# An antibody Fv against an Omegavirus helix-turn-helix protein

This site on the Omegavirus helix-turn-helix DNA binding domain protein posed a mixed chemical problem. A few aliphatic side chains lay among serines, threonines and exposed loop backbone, beside a tail rich in arginine and lysine. A binder had to cover the nonpolar surface while replacing the water it stripped from polar and charged groups.

Target sequence: MSLTDRLAARRQYATLSNNGCATCKWLATRSNQERADIDAWIDAGLSLTPLHEECVAEGLPVGLSAFTGHVRKCHKR

Starting Fv: VH: EVQLVQSGAEVKKPGESLRISCKGSGYTSPNDFIEWVRQMPGKGLEWMGDINPDNSITTYSPSFQGHVTISADKSISTAYLQWSSLKASDTAMYYCARDEVTIGRVLDYWGQGTLVTVSS VL: DIVMTQTPLSLPVTPGEPASISCKSSQSLLSSYSGRNQLTWYLQKPGQSPQLLIYWASNRASGVPDRFSGSGSGTDFTLKISRVEAEDVGVYYCQNTLSDPDTFGQGTKLEIK

Backbone model:
Amino acid sequence: MSLTDRLAARRQYATLSNNGCATCKWLATRSNQERADIDAWIDAGLSLTPLHEECVAEGLPVGLSAFTGHVRKCHKR
Amino acid sequence: EVQLVQSGAEVKKPGESLRISCKGSGYTSPNDFIEWVRQMPGKGLEWMGDINPDNSITTYSPSFQGHVTISADKSISTAYLQWSSLKASDTAMYYCARDEVTIGRVLDYWGQGTLVTVSS
Amino acid sequence: DIVMTQTPLSLPVTPGEPASISCKSSQSLLSSYSGRNQLTWYLQKPGQSPQLLIYWASNRASGVPDRFSGSGSGTDFTLKISRVEAEDVGVYYCQNTLSDPDTFGQGTKLEIK
């Protein structure tokens, strides 16, 4: 993989993190499996309140309003 | 099957309050946001805002912030759009629509619309 | 706000002929996270609520005939109807779904001439 390819990949990731979504930044620190489990919860249509509570227990630094905003704007988009 | 049924047409005078409703059925996902869209007579569509009906967290278009209130009562699968003081310029068709969470920001089911007429 | 500009605003067509509608955004609608273009098309038939046609610029919604297709990327998008039928009359809207507010284009009225 060329330097150009590696920088393009890092730019894409940094752009998501720099859009001010603290939930997006926190998700970037999670494993692939943890992100997939969170995605599956949301896609199953389950309530965001208990999901948010569990994510806070794992260090998510935002309240339910910002987390709901993340699902609204960022989830799989 | 998802259906959204809105309250009936309204004829009001300036300064009166109004709340219109959007009741969902076949609605199984608390993460499906309900969005409100205005269409003024002979004009295009305008996004007004949305709500997560499970936790009542709302987002408003800047054009409508402070002019309308969006709310929900999840116990009866109903979202609301409300004015405390109507103006003649509020005369329009108002649609609610479901924002399907697995795609996001895509309105796949629409209510039939509620015509609001505000005239002296 | 992202401005969505549709052309033409009025589109008279002969039944059986193709139709093409342009939608241009003032900013790119390409999500750097997903690689998807966050551009949605709706049709509002006379006297009806809008109905979803195309999402992510090119994905047909369930039940939409294959004569409808969407294309484009970034700031330039096109909706095409390969052979217009009488039931296709109405107003077509594009919408930005990348960032708030989720602005619509002004609409393109498709009519049978």

Every binding outcome here was inferred from predicted structures, and nothing was measured. Numbering runs sequentially along each chain rather than by an antibody scheme. Binder residues are marked VH or VL, and unmarked residues belong to the target. Each mutant was built on, and compared with, the best design so far, called the reference.

## CDR-H2 and the basic patch

The mutant with VH N55L, VH I57H and VL S32R was predicted to associate far less readily than the reference, here the starting design. VH Asn55 had hydrogen-bonded to Thr68, VH Ile57 had rested on Leu64, Ser65 and Thr68, and VL Ser32 had touched Thr15. Leucine cannot make that side-chain hydrogen bond, but without a reliable model of the new complex, no single swap could be blamed.

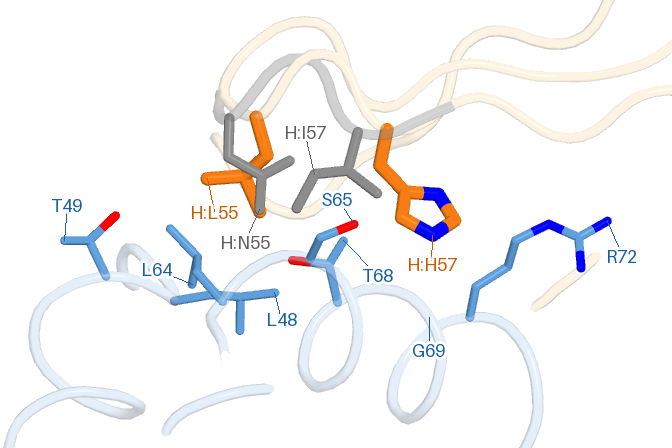
VH N55L and VH I57H near Leu64, Ser65 and Thr68, with old side chains gray, new ones orange and target residues blue. Dashes in these pictures mark polar contacts in a single prediction; the description keeps to bonds found in a majority of the models.

What VH N52G, VL S32D and VL D100N produced was much weaker predicted binding. No dependable pose emerged. Glycine removed the VH side chain that had met Thr68, and neutralizing VL Asp100 ruled out its salt bridge to Arg72, while a new charge arrived beside Thr15. Any of these may have contributed.

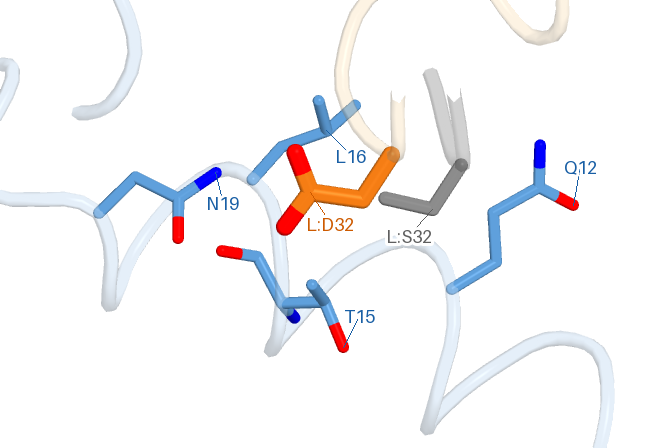
VL S32D, overlaid on the earlier pose, near Thr15, Leu16 and Asn19.

Modelling said that VH S29F, VH R105S and VL R36K greatly weakened the interface. VH Ser29 had grazed Gly45, and VL Arg36 had bonded to the Lys76 backbone. VH Arg105 had lain against Arg72 and Arg77, so serine should have eased charge repulsion while giving up packing. The mutant could not be placed with confidence, leaving that balance unresolved.

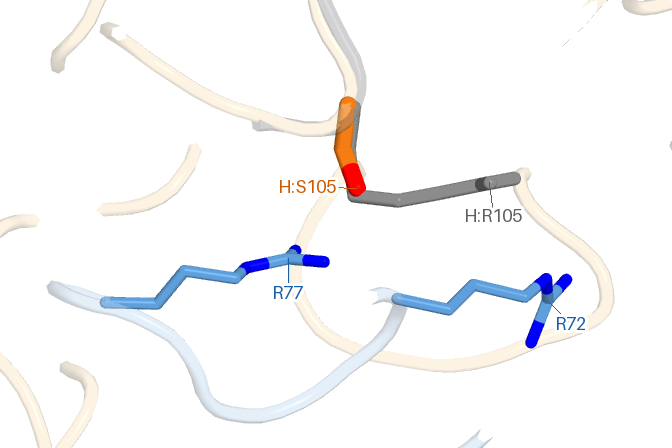
VH R105S, overlaid on the earlier pose, beside Arg72 and Arg77.

The computed effect of VH N52R with VH T102E was sharply reduced target engagement. The bound arrangement became uncertain, but the old contacts suggested two possible causes. Arginine may have been too long for the space VH Asn52 occupied against Thr68, and glutamate put a negative charge where VH Thr102 had touched Asp43.

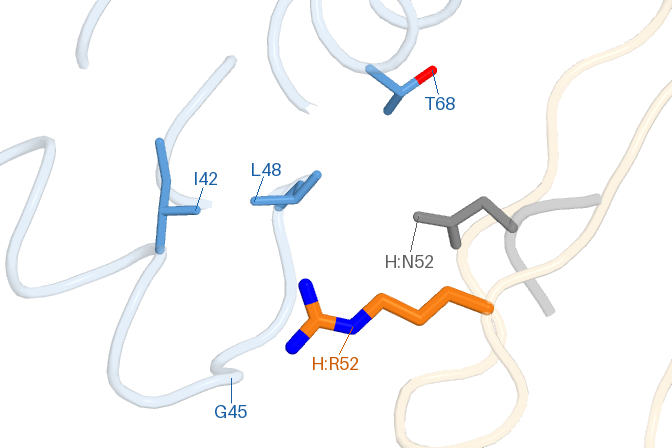
VH N52R with Ile42, Gly45, Leu48 and Thr68.

## The light-chain loops and the target's tail

Here is what VH T102R and VL S34Q did: they raised predicted affinity, and both entered the reference. VH Arg102 lay against Asp43 as threonine had, plausibly a better charge match, although no salt bridge was modelled. VL Ser34 had touched Arg77 and bonded to its backbone. The longer VL Gln34 reached both Lys76 and Arg77, with a main-chain hydrogen bond to the latter. The two contributions could not be separated.

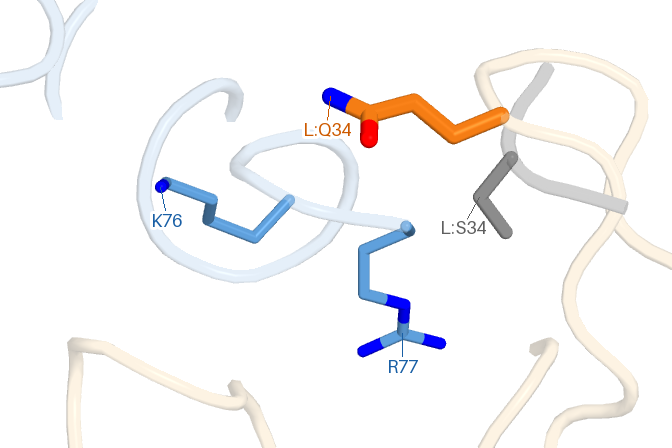
VL S34Q beside Lys76 and Arg77.

One would have expected the mutant with VH N31D, VH I57N and VL Y33L to bind far more weakly than the reference. It yielded no trustworthy complex. VH Asn31 had bonded to the Leu46 backbone, and aspartate lacks its amide donor. The other swaps made the contact with Leu64 polar and removed a ring that had sat against Asn19, Cys24, Cys74 and Arg77.

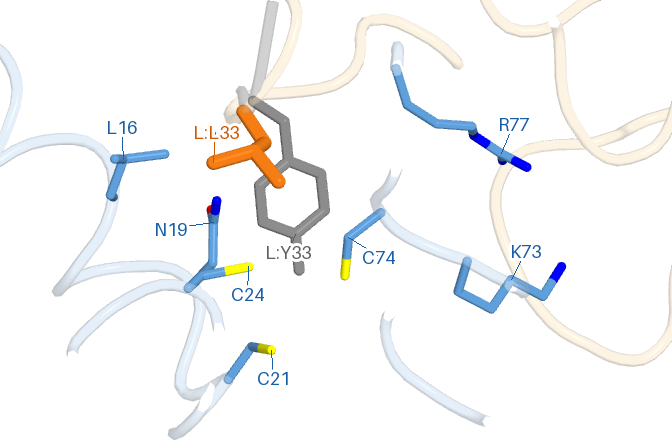
VL Y33L, overlaid on the earlier pose, among Asn19, Cys24, Cys74 and Arg77.

With VH D108P and VL D100N, the Fv was predicted to associate less readily. VL Asp100 had formed salt bridges with Arg72 and Lys73, whereas asparagine found no lasting partner, a plausible cost in this setting. VH position 108 made no consistent contact in either form. Elsewhere, some packing was gained, including VH Trp47 against Arg72, while VH Asp54 lost its packing with Ser47 and VH Arg105 with Arg77.

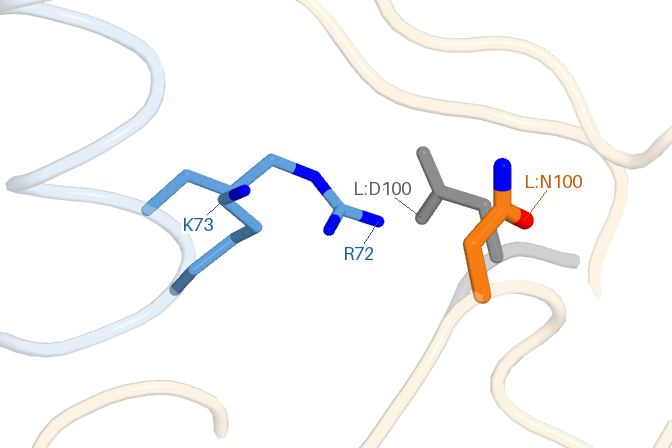
VL D100N beside Arg72 and Lys73.

VH F33Y, VL S31D and VL R36F produced far weaker computed binding. VH Phe33 had lain across Thr68 and Arg72, while VL Ser31 and VL Arg36 had bonded to the backbone of Arg77 and Lys76, respectively. Losing those donors or burying a new hydroxyl could have hurt, though the structure was too uncertain to tell.

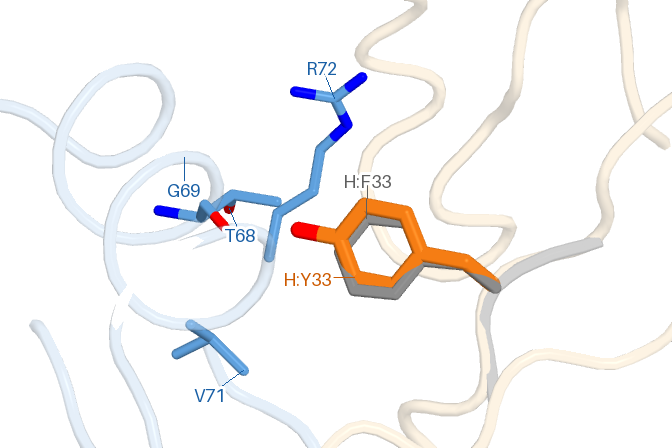
VH F33Y, overlaid on the earlier pose, near Thr68, Val71 and Arg72.

In the model, VH I57T with VL Y33F weakened the interface. VH Thr57 kept Ser65 and Thr68 but no longer reached Leu64. VL Phe33 kept the tyrosine's neighbours and added Leu16, while VL Gln38 lost its bond to the Arg77 backbone. Reduced nonpolar cover on Leu64 was one possible explanation.

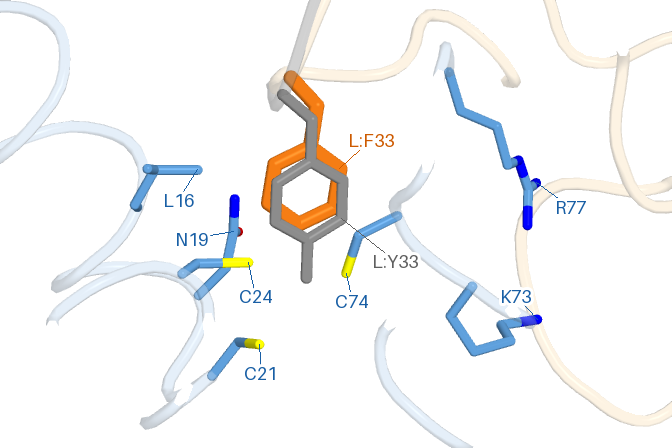
VL Y33F among Leu16, Asn19, Cys24, Cys74 and Arg77.

## The helix face from Leu64 to Arg72

The predicted effect of VH N52H, VH V106I and VL S32E was improved engagement, and all three were carried forward. VH His52 kept the contact with Thr68 and added Leu48, suggesting that a compact ring fitted between them. VH position 106 still had no regular partner, and VL Glu32 only brushed Leu16 where serine had bonded to Asn19. Packing on Ser47 by VH Asp54 and on Leu64 by VH Ile57 lapsed, as did the VL Gln38 bond, so contacts explained the gain only partly.

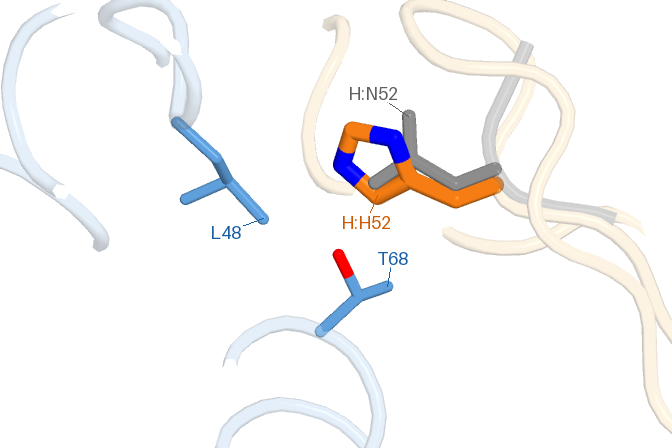
VH N52H with Leu48 and Thr68.

What VH P53L, VH D108P and VL D100N did was raise modelled affinity, making this mutant the reference. Neither VH position held the target before or after. VL Asn100 traded the salt bridges to Arg72 and Lys73 for a hydrogen bond to Arg72, which gained a salt bridge from VH Glu35. VH Phe33 added Val71 and VH Ile57 regained Leu64, although other contacts went, including the bond from VH Asp54 to Ser47.

Two of these swaps had fared worse as a pair earlier. The difference presumably lay in VH P53L, the swaps adopted in between, or both, perhaps through altered loop shape.

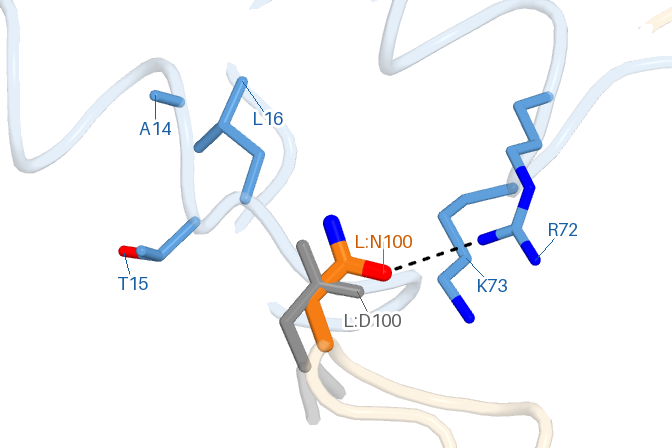
VL D100N near Arg72 and Lys73, with the old binder overlaid on the new pose.

The mutant with VH F33R, VH H52N and VH D99Y was expected to bind much more weakly. No credible complex was obtained. The swaps removed both rings from Thr68, set a positive charge beside Arg72 and eliminated the salt bridge from VH Asp99 to Arg77, each a plausible penalty.

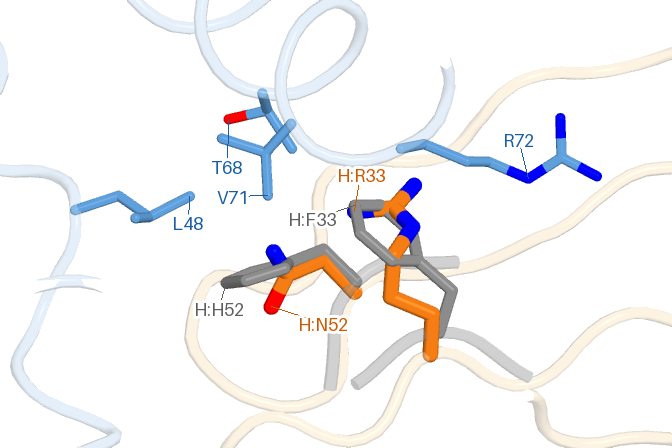
VH F33R and VH H52N, overlaid on the earlier pose, with Leu48, Thr68, Val71 and Arg72.

Carrying VH F33Y and VH I57L, the Fv was predicted to associate far less readily. The pose moved: VH Tyr33 retained only Arg72, losing Thr68 and Val71, and VH Leu57 retained only Thr68, losing Leu64 and Ser65. VH His52 also left Leu48, and new hydrogen bonds to Gly45 and Ser47 did not compensate. Both swaps were conservative, suggesting that this face was sensitive to exact shape.

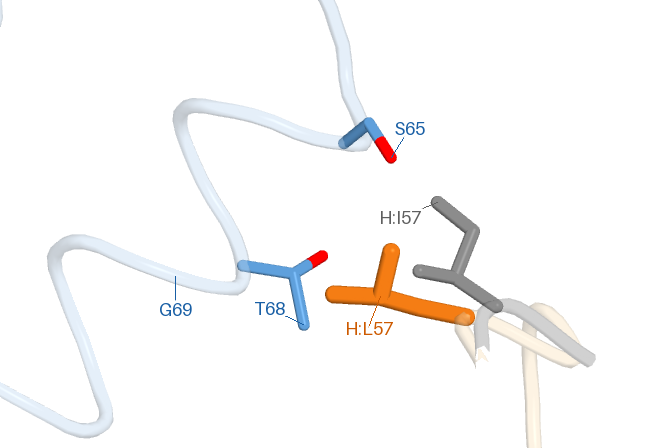
VH I57L near Ser65, Thr68 and Gly69, with the old binder overlaid on the new pose.

What VH I57T and VH R105Y produced was weaker predicted binding. Threonine again kept Ser65 and Thr68 but gave up Leu64, while VH position 105 only skimmed Arg77 with either side chain. That pointed toward the lost aliphatic contact without isolating it.

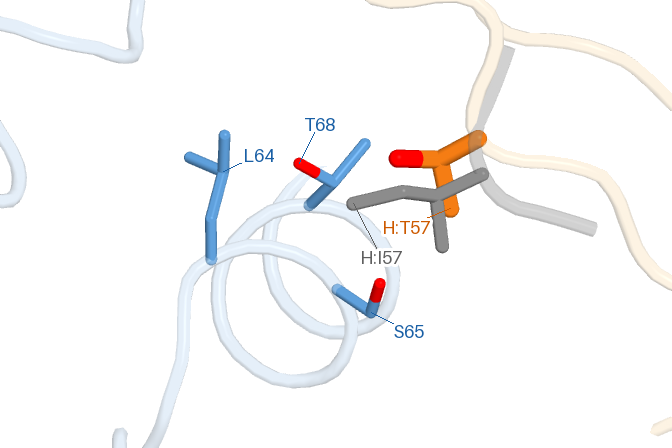
VH I57T beside Leu64, Ser65 and Thr68.

Modelling indicated that VH D50P, VH I57K and VL Y33N severely weakened the interface. No pose could be trusted. Proline removed the salt bridge from VH Asp50 to Arg72 and may have distorted the backbone. Lysine brought charge to the position facing Leu64, and asparagine replaced the ring that had covered Cys24 and Lys25.

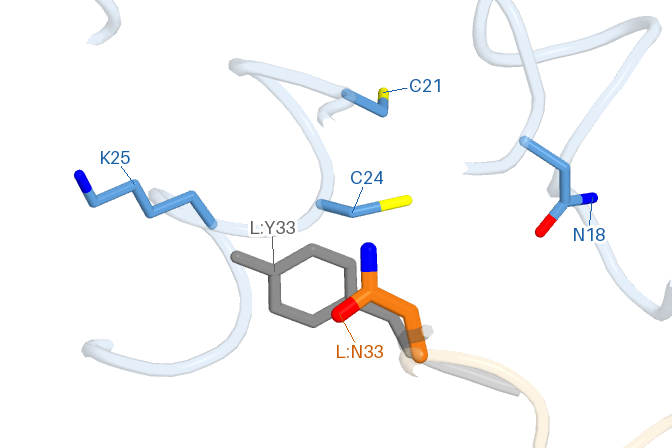
VL Y33N, overlaid on the earlier pose, near Asn18, Cys21, Cys24 and Lys25.

## The CDR3 loops at Lys73 and Arg77

The computed effect of VH G104D, VL T97E and VL S99E was reduced engagement. VH Asp104 lost glycine's faint contact with Lys76 and Arg77, VL Glu97 merely kept a main-chain bond to Lys73, and VL Glu99 grazed Lys73 where serine had rested on Ser17. CDR-L1 gained contacts with Leu16 and Ser17, but hydrogen bonds to Lys76 and Arg77 were lost elsewhere. None of the new acids formed a salt bridge, so they may have shed water for little return.

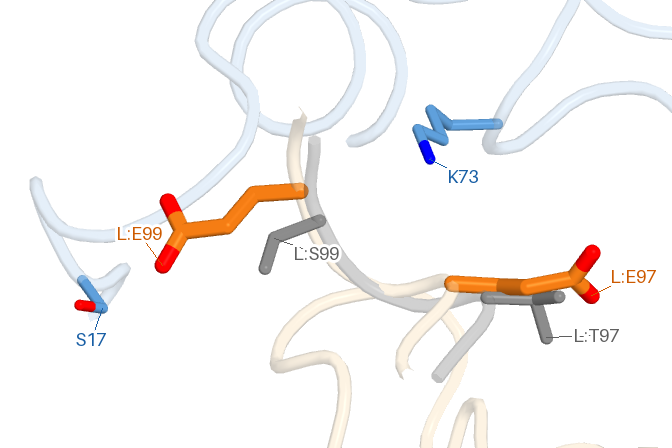
VL T97E and VL S99E with Ser17 and Lys73.

Together, VH P30G, VH D99Y and VL R36M lowered predicted affinity a great deal. VH Gly30 lost proline's slight touch on Gly45. VH Tyr99 leaned on Arg72 where aspartate had paired with Arg77, and VL Met36 scarcely reached Arg77, whose backbone arginine had bonded. A loosened hold on that terminal residue was a likely cause.

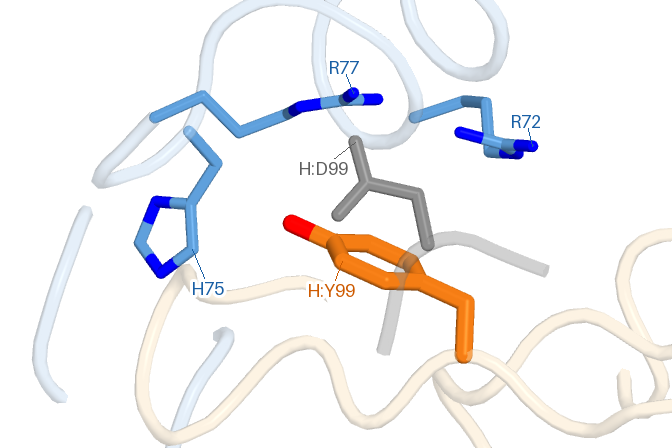
VH D99Y with Arg72, His75 and Arg77.

## The interface as a whole

The best design carried VH N52H, P53L, T102R, V106I and D108P, with VL S32E, S34Q and D100N. It was predicted to bind far better than the start, and its interface was modelled with confidence.

Final Fv: VH: EVQLVQSGAEVKKPGESLRISCKGSGYTSPNDFIEWVRQMPGKGLEWMGDIHLDNSITTYSPSFQGHVTISADKSISTAYLQWSSLKASDTAMYYCARDEVRIGRILPYWGQGTLVTVSS VL: DIVMTQTPLSLPVTPGEPASISCKSSQSLLSEYQGRNQLTWYLQKPGQSPQLLIYWASNRASGVPDRFSGSGSGTDFTLKISRVEAEDVGVYYCQNTLSNPDTFGQGTKLEIK

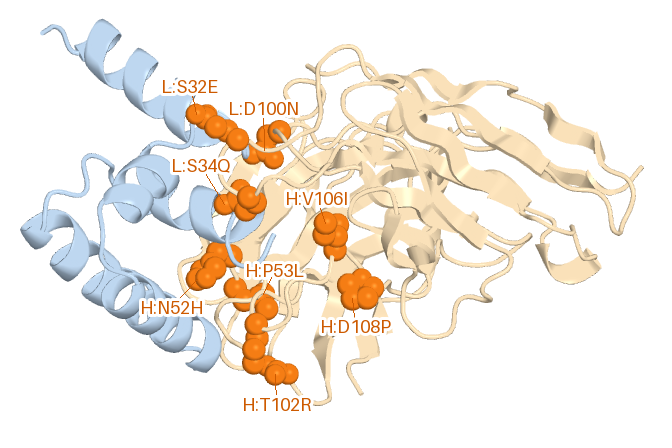
The whole final complex, with the target pale blue, the binder pale orange and side chains that differ from the start as orange spheres.

Because swaps always came in groups, preferences at single positions remained inferences. On the helix face, the predictions favored closely fitted side chains: VH Phe33 over Thr68, Val71 and Arg72, VH His52 between Leu48 and Thr68, and the branched, nonpolar VH Ile57 against Leu64. Around them, VH Asn31 bonded to the Ile42 and Leu46 backbone, VH Asn55 bonded to Thr68, and VH Arg102 lay beside Asp43.

For the basic residues, they favored well-placed carboxylates: VH Glu35 and VH Asp50 at Arg72, VL Asp102 at Arg72 and Lys73, and VH Asp99 at Arg77. With those present, a neutral amide sufficed at VL position 100. CDR-L1 supplied VL Gln34 against the tail, hydrogen bonds from VL Arg36 and VL Gln38 to the Arg77 backbone, and the ring of VL Tyr33 over Cys24 and Lys25.

The predictions disfavored mutants that replaced VH Phe33 or VH Ile57, even conservatively, or that replaced VL Tyr33, VL Arg36, VH Asp50 or VH Asp99. They also gave no reward for extra CDR3 acids that lay near the basic tail without pairing with it.